# Editing a Minibinder Against Methylated-DNA–Protein-Cysteine S-Methyltransferase

The target is methylated-DNA–protein-cysteine S-methyltransferase.

Target sequence: MNFHEKCYDLLKKIPKGKVTSYKEIANALGTKAYRAVGTAMNKNPNPVEVPCHRVVKTDGSLGGYAYGDIKKIALLKEEGIKVKDGKIVNFEAILHHFS

Starting binder, the first template: SEEEEEKREKKILVRRKTKEMEKIVRRMRKLDKDDEEYLILRAELRRKFEEVKSIVVQDYEEYADEKLMERLVKIEEALLQ

Co-folded model of the target and the binder:
């Protein structure tokens, strides 16, 4: 599997109602290539099904989304995830760790 | 209170600006993308959208109901095209 496909396989493991970070994905892949993880998110061919909208920054701030910041918020809201001041509410409680 | 009045003003502003943006999108759809008017309208749309987005991201439960969010998503889609 190429790097992007490895990222998408990890994203599929993120439960509905939880989020992860670019750092968590990079760590799970044994790399510090955070920018490359971000690029994989931007090139996701199957948004929503492969839940790149559930990936946020390490401090819990939303970061970007290839299909728009408002769309990202709308998708998170549908999953019961609250956002306030641009950050995930209860971030540590809903942060998904791989393995 | 002054804080509650500020929140009310932001709600009114978000709803008013959303209607304005929808009118701009409709006008843009009638123009060629190379038209000078299209380019001007798109810049105006982006400026208004960023203003509304800055408010909504503070607390979307406070400033946008489900229908308003759907409208904003459609406007955002228009900007991405």
């Amino acid at each position: 599997m190429n790097f992007h496909e490895k990222c998408y396989d990890l994203l599929k493991k993120i439960p509905k109602g939880k989020v992860t970070s670019y750092k968590e994905i990079a760590n799970a892949l044994g790399t510090k290539a955070y920018r490359a993880v971000g690029t994989a998110m931007n090139k996701n061919p199957n948004p929503v099904e492969v839940p790149c909208h559930r990936v946020v920054k390490t401090d819990g701030s939303l970061g970007g989304y290839a299909y728009g910041d408002i769309k990202k918020i709308a998708l998170l809201k549908e999953e019961g995830i609250k956002v306030k001041d641009g950050k995930i509410v209860n971030f540590e409680a809903i942060l998904h760790h791989f393995s | 209170s002054e804080e509650e009045e500020e929140k009310r003003e932001k709600k009114i502003l978000v709803r008013r600006k959303t209607k304005e943006m929808e009118k701009i999108v409709r006008r843009m759809r009638k123009l060629d993308k190379d038209d000078e008017e299209y380019l001007i309208l798109r810049a105006e749309l982006r400026r208004k959208f960023e203003e509304v987005k800055s408010i909504v991201v503070q607390d979307y439960e406070e400033y946008a109901d489900e229908k308003l969010m759907e409208r904003l998503v459609k406007i955002e889609e228009a900007l991405l095209q």

The structures and binding outcomes below were all computed by structure prediction; none was measured.

## Trial 1: E3Q, K11R, F49L, V57K

The binder with E3Q, K11R, F49L and V57K was predicted to match the template, which stayed as it was. Binder residues 3 and 11, on helix 1, touched nothing on the target before or after. On helix 2, F49 had rested against target I70, and the smaller L49 kept only a slight contact there. V57 had lain against target I73; K57 instead formed a salt bridge with D69, while its backbone hydrogen bonds to D85 and G86 persisted. The new charge pair may have offset the thinner contact at position 49.

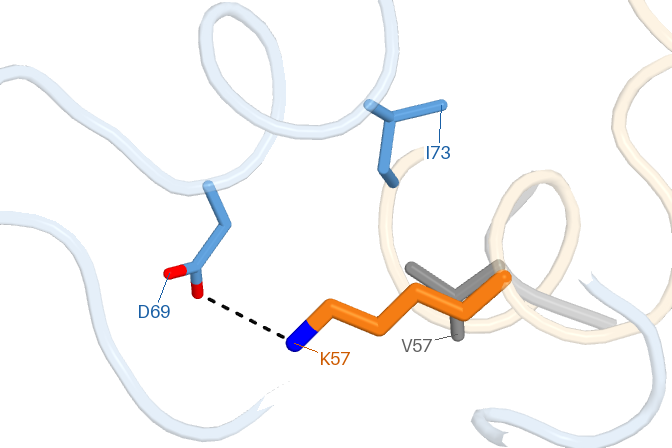
V57K on the binder, with the old side chain in gray, the new one in orange, and target residues D69 and I73 in blue. Throughout, dashed lines are the polar contacts of just the one model drawn; the description keeps to bonds found in a majority of the models.

## Trial 2: F49Y, D59E, E66R, V73P

The mutant with F49Y, D59E, E66R and V73P was predicted to bind the target far worse, so the template was kept. The modelled contacts do not show why. Y49 still lay against target I70, E59 in the loop after helix 2 made a firmer contact with K84 than D59 had, and residue 66 touched nothing in either form. On helix 3, P73 even kept V73's contacts with I70 and K71. Proline fits poorly within a helix, so strain in the binder itself is a plausible cause, though the other edits cannot be excluded.

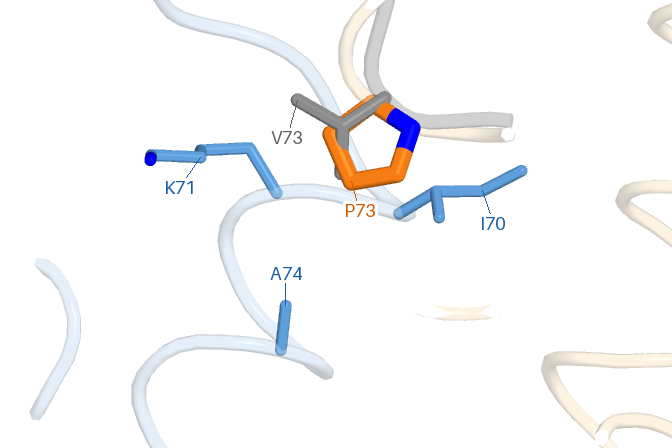
V73P on binder helix 3, with target residues I70, K71 and A74.

## Trial 3: K53R, Y60L, L72V, E76Q

The predicted binding of the K53R, Y60L, L72V, E76Q mutant underperformed the template's, and none of the edits was carried forward. On helix 2, R53 kept the salt bridge with target D69 but lost K53's contact with I70. In the loop, Y60 had touched I73, K77 and V83 and hydrogen-bonded to the backbone of I81; L60 kept only I73 and K77. On helix 3, V72 gained contact with I70, while Q76 gave up a hydrogen bond to the K71 backbone and gained one to the D69 side chain. Leucine has no polar group to replace the tyrosine hydroxyl, which probably contributed to the loss.

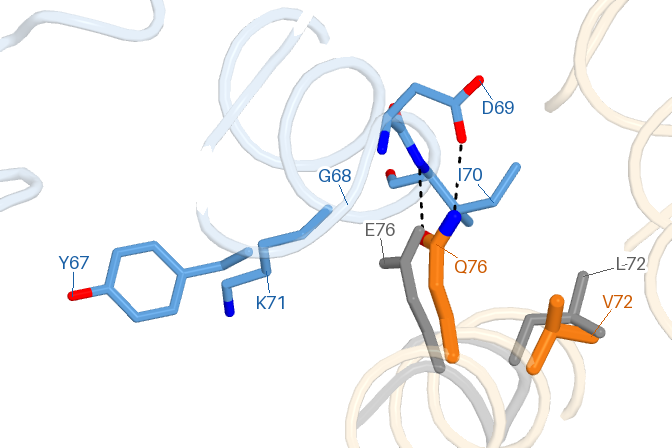
E76Q and L72V on binder helix 3, with target residues Y67, G68, D69, I70 and K71.

## Trial 4: K53A, S54A, Q58E, L80Y

When K53A, S54A, Q58E and L80Y were introduced, the complex was predicted to be much weaker, and the template stood. K53 on helix 2 had paired its positive charge with target D69 and touched I70; A53 kept only I70. Position 54 had no steady contact in either form, and E58 kept the backbone hydrogen bond to D85. Near the end of helix 3, L80 had rested against Y67, but Y80 found no steady partner. Losing the charge pair with D69 probably hurt, but the mutant does not separate that from the loss at position 80.

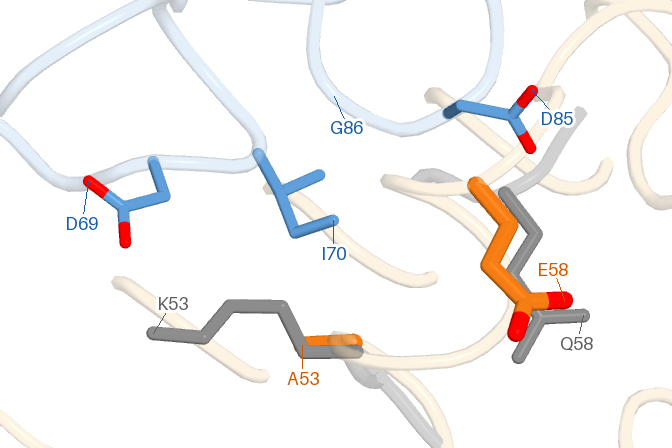
K53A and Q58E on binder helix 2, with target residues D69, I70, D85 and G86.

## Trial 5: I12E, L13F, S54E, V57K

The binder with I12E, L13F, S54E and V57K was predicted to outbind the template, and all four edits were carried forward. Positions 12 and 13, on helix 1, lay away from the target throughout, and position 54 on helix 2 made no steady contact as S or E. K57 lost V57's contact with target I73 but kept the backbone hydrogen bonds to D85 and G86. Elsewhere, the binder's D59 now rested against K84. These modest changes do not explain the gain, and V57K had also appeared in the first mutant without an advance, so no single edit can be credited.

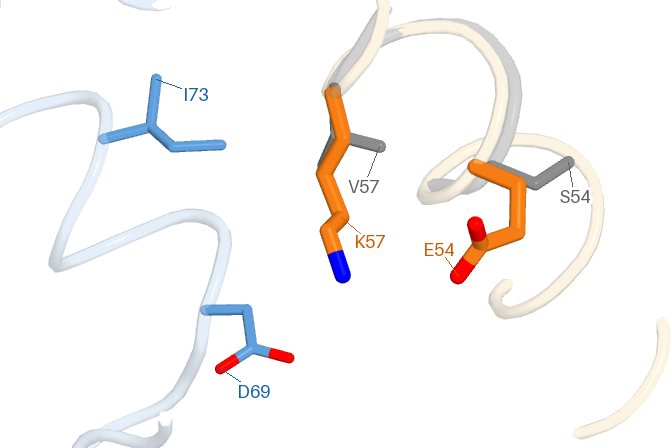
S54E and V57K on binder helix 2, with target residues D69 and I73.

## Trial 6: F49L, K67E

The F49L, K67E mutant was predicted to bind about as well as the template, which remained in place. L49 again made only a slight contact with target I70, where F49 had rested firmly, and the binder's V56 lost its own contact with I70. Residue 67, on helix 3, touched nothing as K or E. Meanwhile K57 formed a salt bridge with D69. As in the first trial, a weaker nonpolar contact came with a new charge pair, and the two may have roughly balanced.

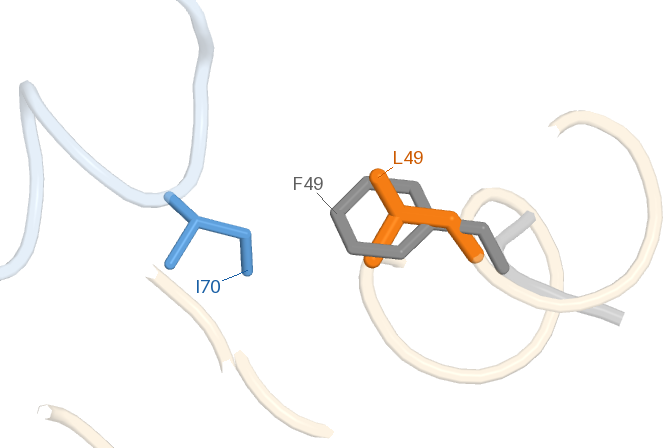
F49L on binder helix 2, with target residue I70.

## Trial 7: F49Y, Q58N

The predicted binding of the F49Y, Q58N mutant outperformed the template's, and both edits were carried forward. Y49 kept F49's contact with target I70. At the end of helix 2, N58 kept the backbone hydrogen bond to D85 and added another from its side chain to the same residue. Nearby, K57 regained contact with I73 but lost its backbone hydrogen bond to D85, and D59 let go of K84. The extra polar contact with D85 may have helped, but the two edits were not tested apart.

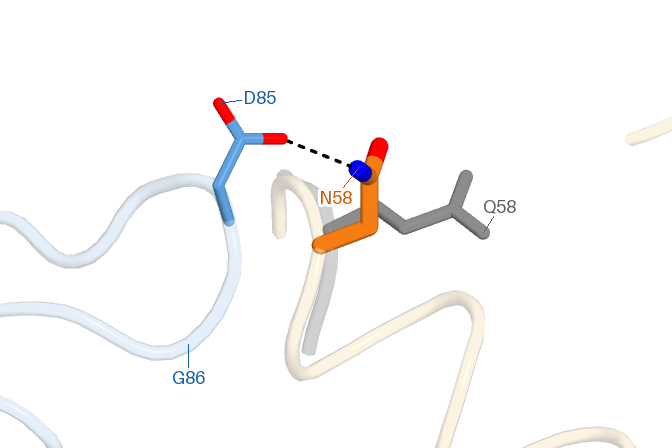
Q58N on binder helix 2, with target residues D85 and G86.

## Trial 8: K17A, K53S, K57M, E76A

When K17A, K53S, K57M and E76A were introduced, the complex was predicted to be much weaker, and the template was retained. The prediction did not settle on a reliable placement for this mutant, so its new contacts cannot be read. In the template, K53 formed a salt bridge with target D69, K57 touched I73, and E76 on helix 3 touched G68 and I70 and hydrogen-bonded to the backbone of D69, I70 and K71. K17, on helix 1, touched nothing. Alanine cannot make the side-chain hydrogen bonds of E76, a likely part of the loss.

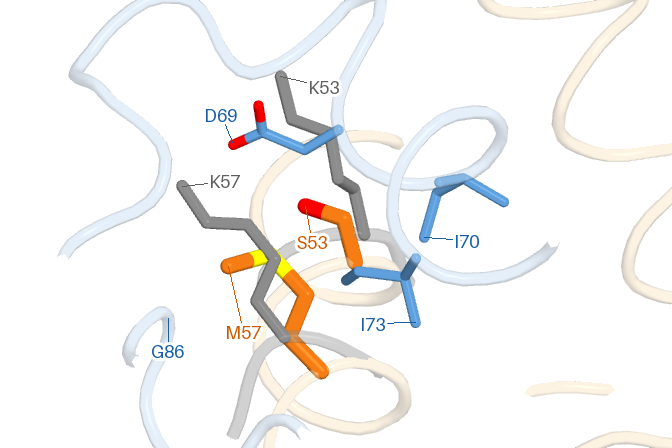
K53S and K57M on binder helix 2, with target residues D69, I70, I73 and G86.

## Trial 9: K53L, K57R, E61A, L72V

The binder with K53L, K57R, E61A and L72V was predicted to underperform the template, and no edit was kept. L53 still touched target D69 and I70 but could not form K53's salt bridge. R57 traded contact with I73 for contact with G86. In the loop, E61 had rested against K82, and A61 reached nothing. V72 gained contact with I70, while N58, though unedited, lost its side-chain hydrogen bond to D85. Removing charged groups that faced D69 and K82 probably cost more than the added nonpolar contact returned.

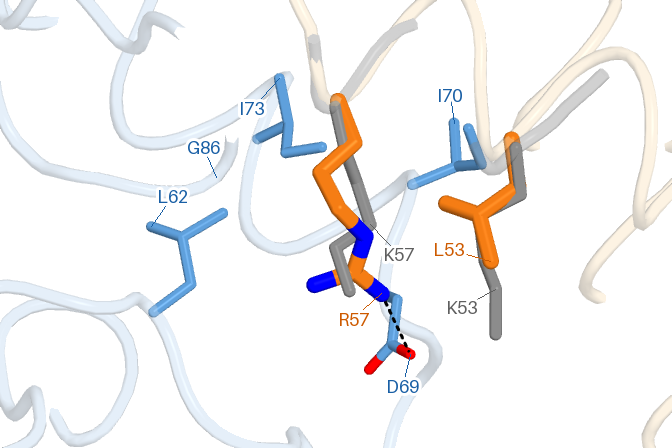
K53L and K57R on binder helix 2, with target residues L62, D69, I70, I73 and G86.

## Trial 10: K57V, N58E, E66D, M69L

The mutant with K57V, N58E, E66D and M69L was predicted to bind the target about as well as the template, which was not replaced. V57 kept K57's contact with target I73 and its backbone hydrogen bond to G86. E58 kept the backbone hydrogen bond to D85 but lost the one from N58's side chain. On helix 3, D66 formed a salt bridge with K77, and L69 touched K77 rather than M69's partners, I73 and A74. The new charge pair may have made up for the lost contacts.

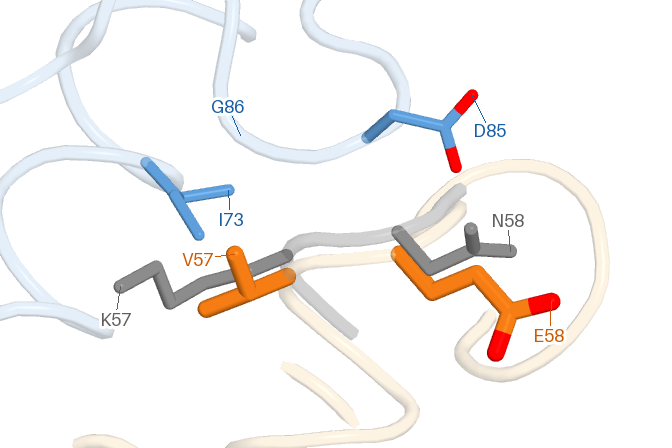
K57V and N58E on binder helix 2, with target residues I73, D85 and G86.

## Trial 11: K19P, K53A, M69F, E76S

The predicted binding of the K19P, K53A, M69F, E76S mutant underperformed the template's, so all four edits were dropped. Residue 19, on helix 1, touched nothing in either form. A53 lost the salt bridge with target D69, and S76 replaced E76's hydrogen bonds to the backbone of D69, I70 and K71 with one to the backbone of Y67. F69 added contact with I70, and Y49 gained contact with G68 and a hydrogen bond to the I70 backbone. However, Y60 lost its hydrogen bond to the I81 backbone. Serine's short side chain probably could not replace all that glutamate had offered.

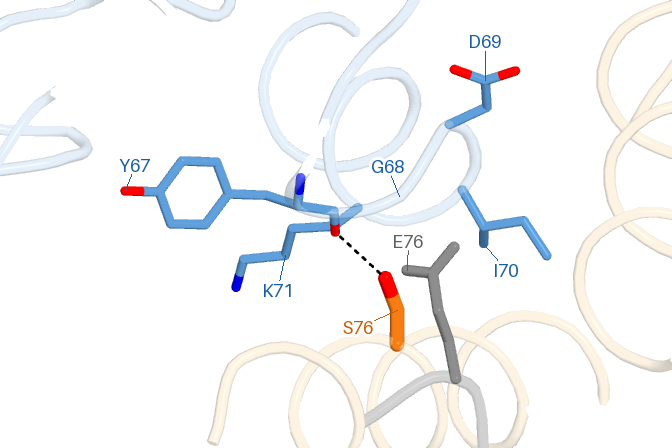
E76S on binder helix 3, with target residues Y67, G68, D69, I70 and K71.

## Trial 12: K53A, V56S, E61K, E76W

When K53A, V56S, E61K and E76W were introduced, the complex was predicted to be much weaker, and the template stayed. Again the mutant had no dependable modelled placement, so only the template's contacts can be discussed. There, K53 paired with target D69, V56 on helix 2 lay against I73, E61 rested against K82, and E76 hydrogen-bonded to the backbone from D69 to K71. E61K would put a positive charge near the positive K82, a likely source of repulsion, but any of the four edits could have contributed.

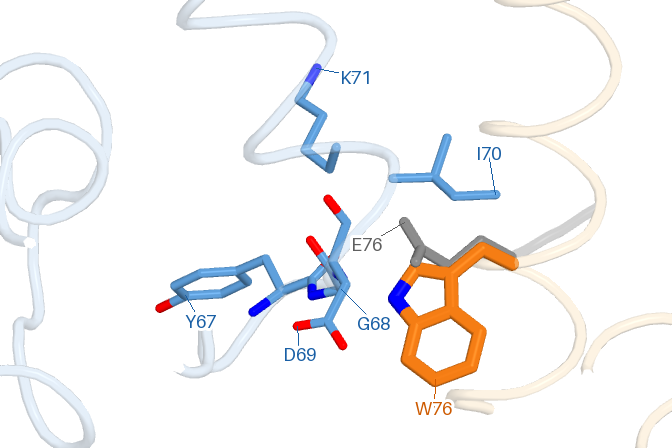
E76W laid onto the earlier design's pose, with target residues Y67, G68, D69, I70 and K71.

## Trial 13: K53S, E70A, E76N, L80Y

The binder with K53S, E70A, E76N and L80Y was predicted to outbind the template, and all four edits were carried forward. S53 gave up the salt bridge with target D69 but still touched I70. Residue 70, on helix 3, had no contact in either form. N76 kept contact with I70 and exchanged E76's hydrogen bonds for one to the backbone of Y67. Y80 spread from Y67 to A66 and G68 as well, and Y49 gained contact with G68 and hydrogen bonds to the backbone of D69 and I70. The broader tyrosine contacts may have repaid the lost charge pair.

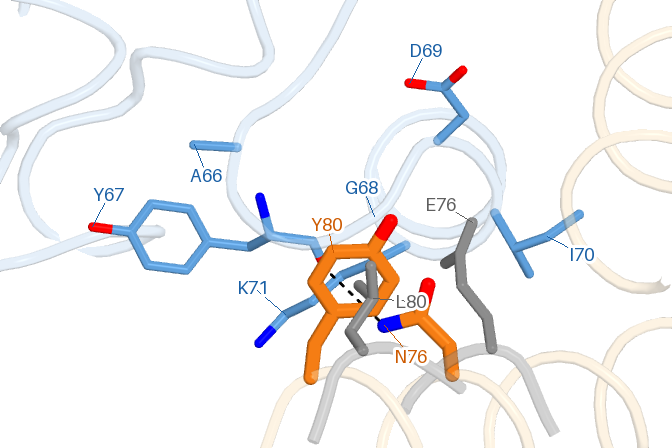
E76N and L80Y on binder helix 3, with target residues A66, Y67, G68, D69, I70 and K71.

## Trial 14: V56Q, K57A, L72M, Y80F

The mutant with V56Q, K57A, L72M and Y80F was predicted to bind the target far worse, and the template was kept. It, too, lacked a trustworthy modelled placement. In the template, V56 lay against target I70 and I73, K57 touched I73 and formed a salt bridge with D69, L72 touched I70, and Y80 covered A66, Y67 and G68. V56Q places a polar side chain against two nonpolar isoleucines, a likely mismatch, and K57A removes a charge that faced D69. Their separate costs are unknown.

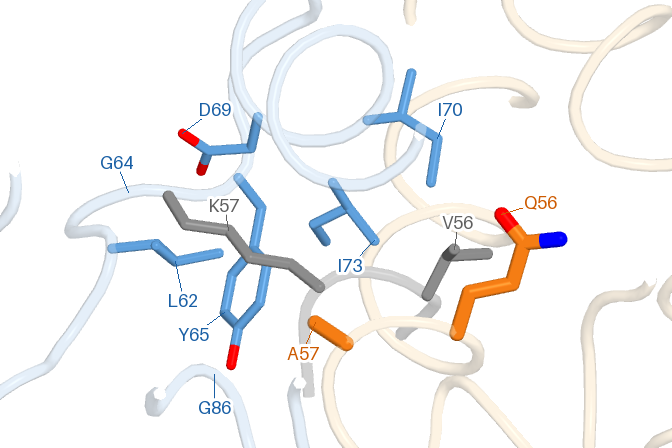
V56Q and K57A on binder helix 2, with target residues L62, G64, Y65, D69, I70, I73 and G86.

## Trial 15: N58R, D59S, E61S, V73L

The predicted binding of the N58R, D59S, E61S, V73L mutant underperformed the template's, and nothing was carried forward. R58 kept the backbone hydrogen bonds to target D85 and G86 but lost N58's side-chain contact with D85. S59 made the same faint contacts with V83 and K84 as D59. S61 lost E61's salt bridge with K82. On helix 3, L73 touched I70, K71 and A74 more firmly than V73 had, yet Y80 lost A66. The missing charge pair with K82 is a reasonable explanation for part of the loss.

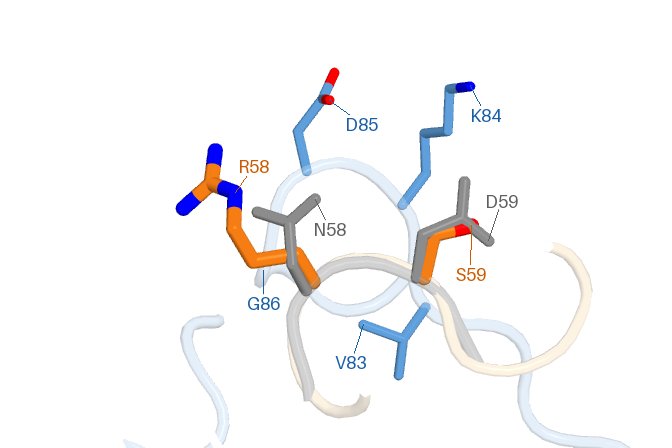
N58R and D59S on the binder, with target residues V83, K84, D85 and G86.

## Trial 16: Y49H, E54Q, D59Y, V73Y

When Y49H, E54Q, D59Y and V73Y were introduced, the complex was predicted to be much weaker, and the template was unchanged. H49 kept contact with target I70 but lost Y49's contact with G68 and its hydrogen bonds to the backbone of D69 and I70. Q54 removed a negative charge close to the negative D69, which might have been expected to help. Y59 lost D59's faint contacts, and Y73 touched K71 and A74. Elsewhere, V56 lost I73 and E61 lost its salt bridge with K82. The smaller ring at position 49 probably gave up useful contact, though the edits came together.

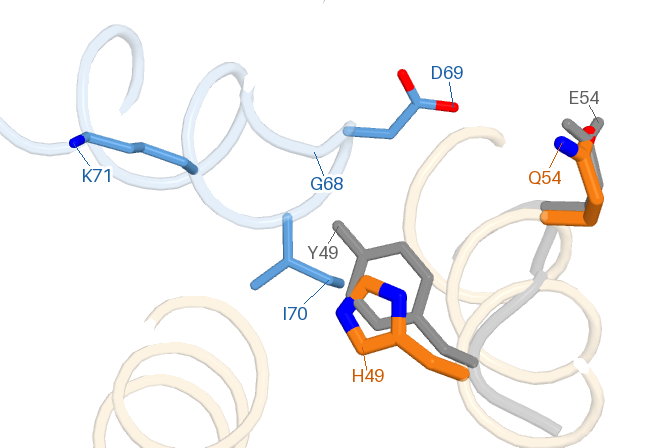
Y49H and E54Q on binder helix 2, with target residues G68, D69, I70 and K71.

## The Final Design

The best design was the template left standing after the last trial: the starting binder with I12E, L13F, F49Y, K53S, S54E, V57K, Q58N, E70A, E76N and L80Y. It was predicted to bind far better than the start.

Final binder sequence: SEEEEEKREKKEFVRRKTKEMEKIVRRMRKLDKDDEEYLILRAELRRKYEEVSEIVKNDYEEYADEKLMARLVKINEALYQ

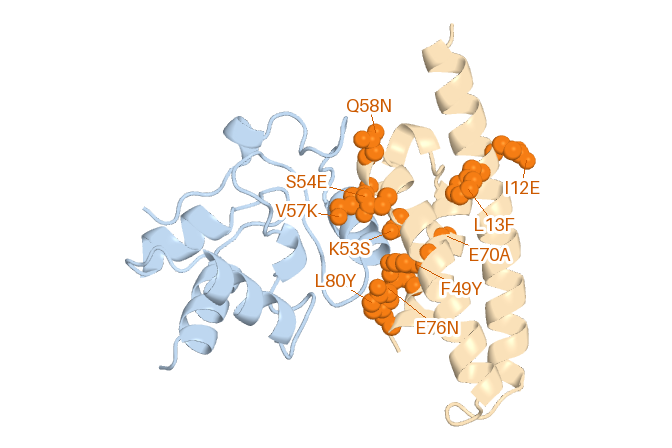
The whole final complex, with the target in pale blue, the binder in pale orange, and the side chains that differ from the start as orange spheres.

## What This Target Wants from a Binder

The predictions favored a nonpolar face on helices 2 and 3 against target I70 and I73. V56 and L72 served there, and mutants that changed either one fared worse. V73 was also best left alone: P, L and Y all appeared in weaker mutants. At position 69, M and L looked interchangeable, while F came with a loss.

Tyrosine suited the edges of this face. Y49 and Y80 did best together, covering the stretch from A66 to I70, although each had also appeared in a failing mutant. Y60 was worth keeping for its contacts around I73 and its hydrogen bond to the I81 backbone.

Charge mattered near D69 and K82. Position 57 accepted K or V, while mutants with M, R or A there fared worse. E61 suited K82, and replacing it with A, S or K always accompanied a loss. At position 58, the predictions favored N beside D85; E was tolerated once, and R came with a loss.

Positions 53 and 76 depended on their surroundings. K53 and E76 served the early templates, yet S53 and N76 belonged to the best design, alongside Y49 and Y80. S53 had failed in other company, so these residues are best changed as a set. E54 remains a puzzle: it sits near the like-charged D69, but the mutant that neutralized it did worse.

The predictions advise against proline within helix 3, polar residues at position 56, and positive charge facing K82. Because edits were tested in groups, these are leanings to test, not rules.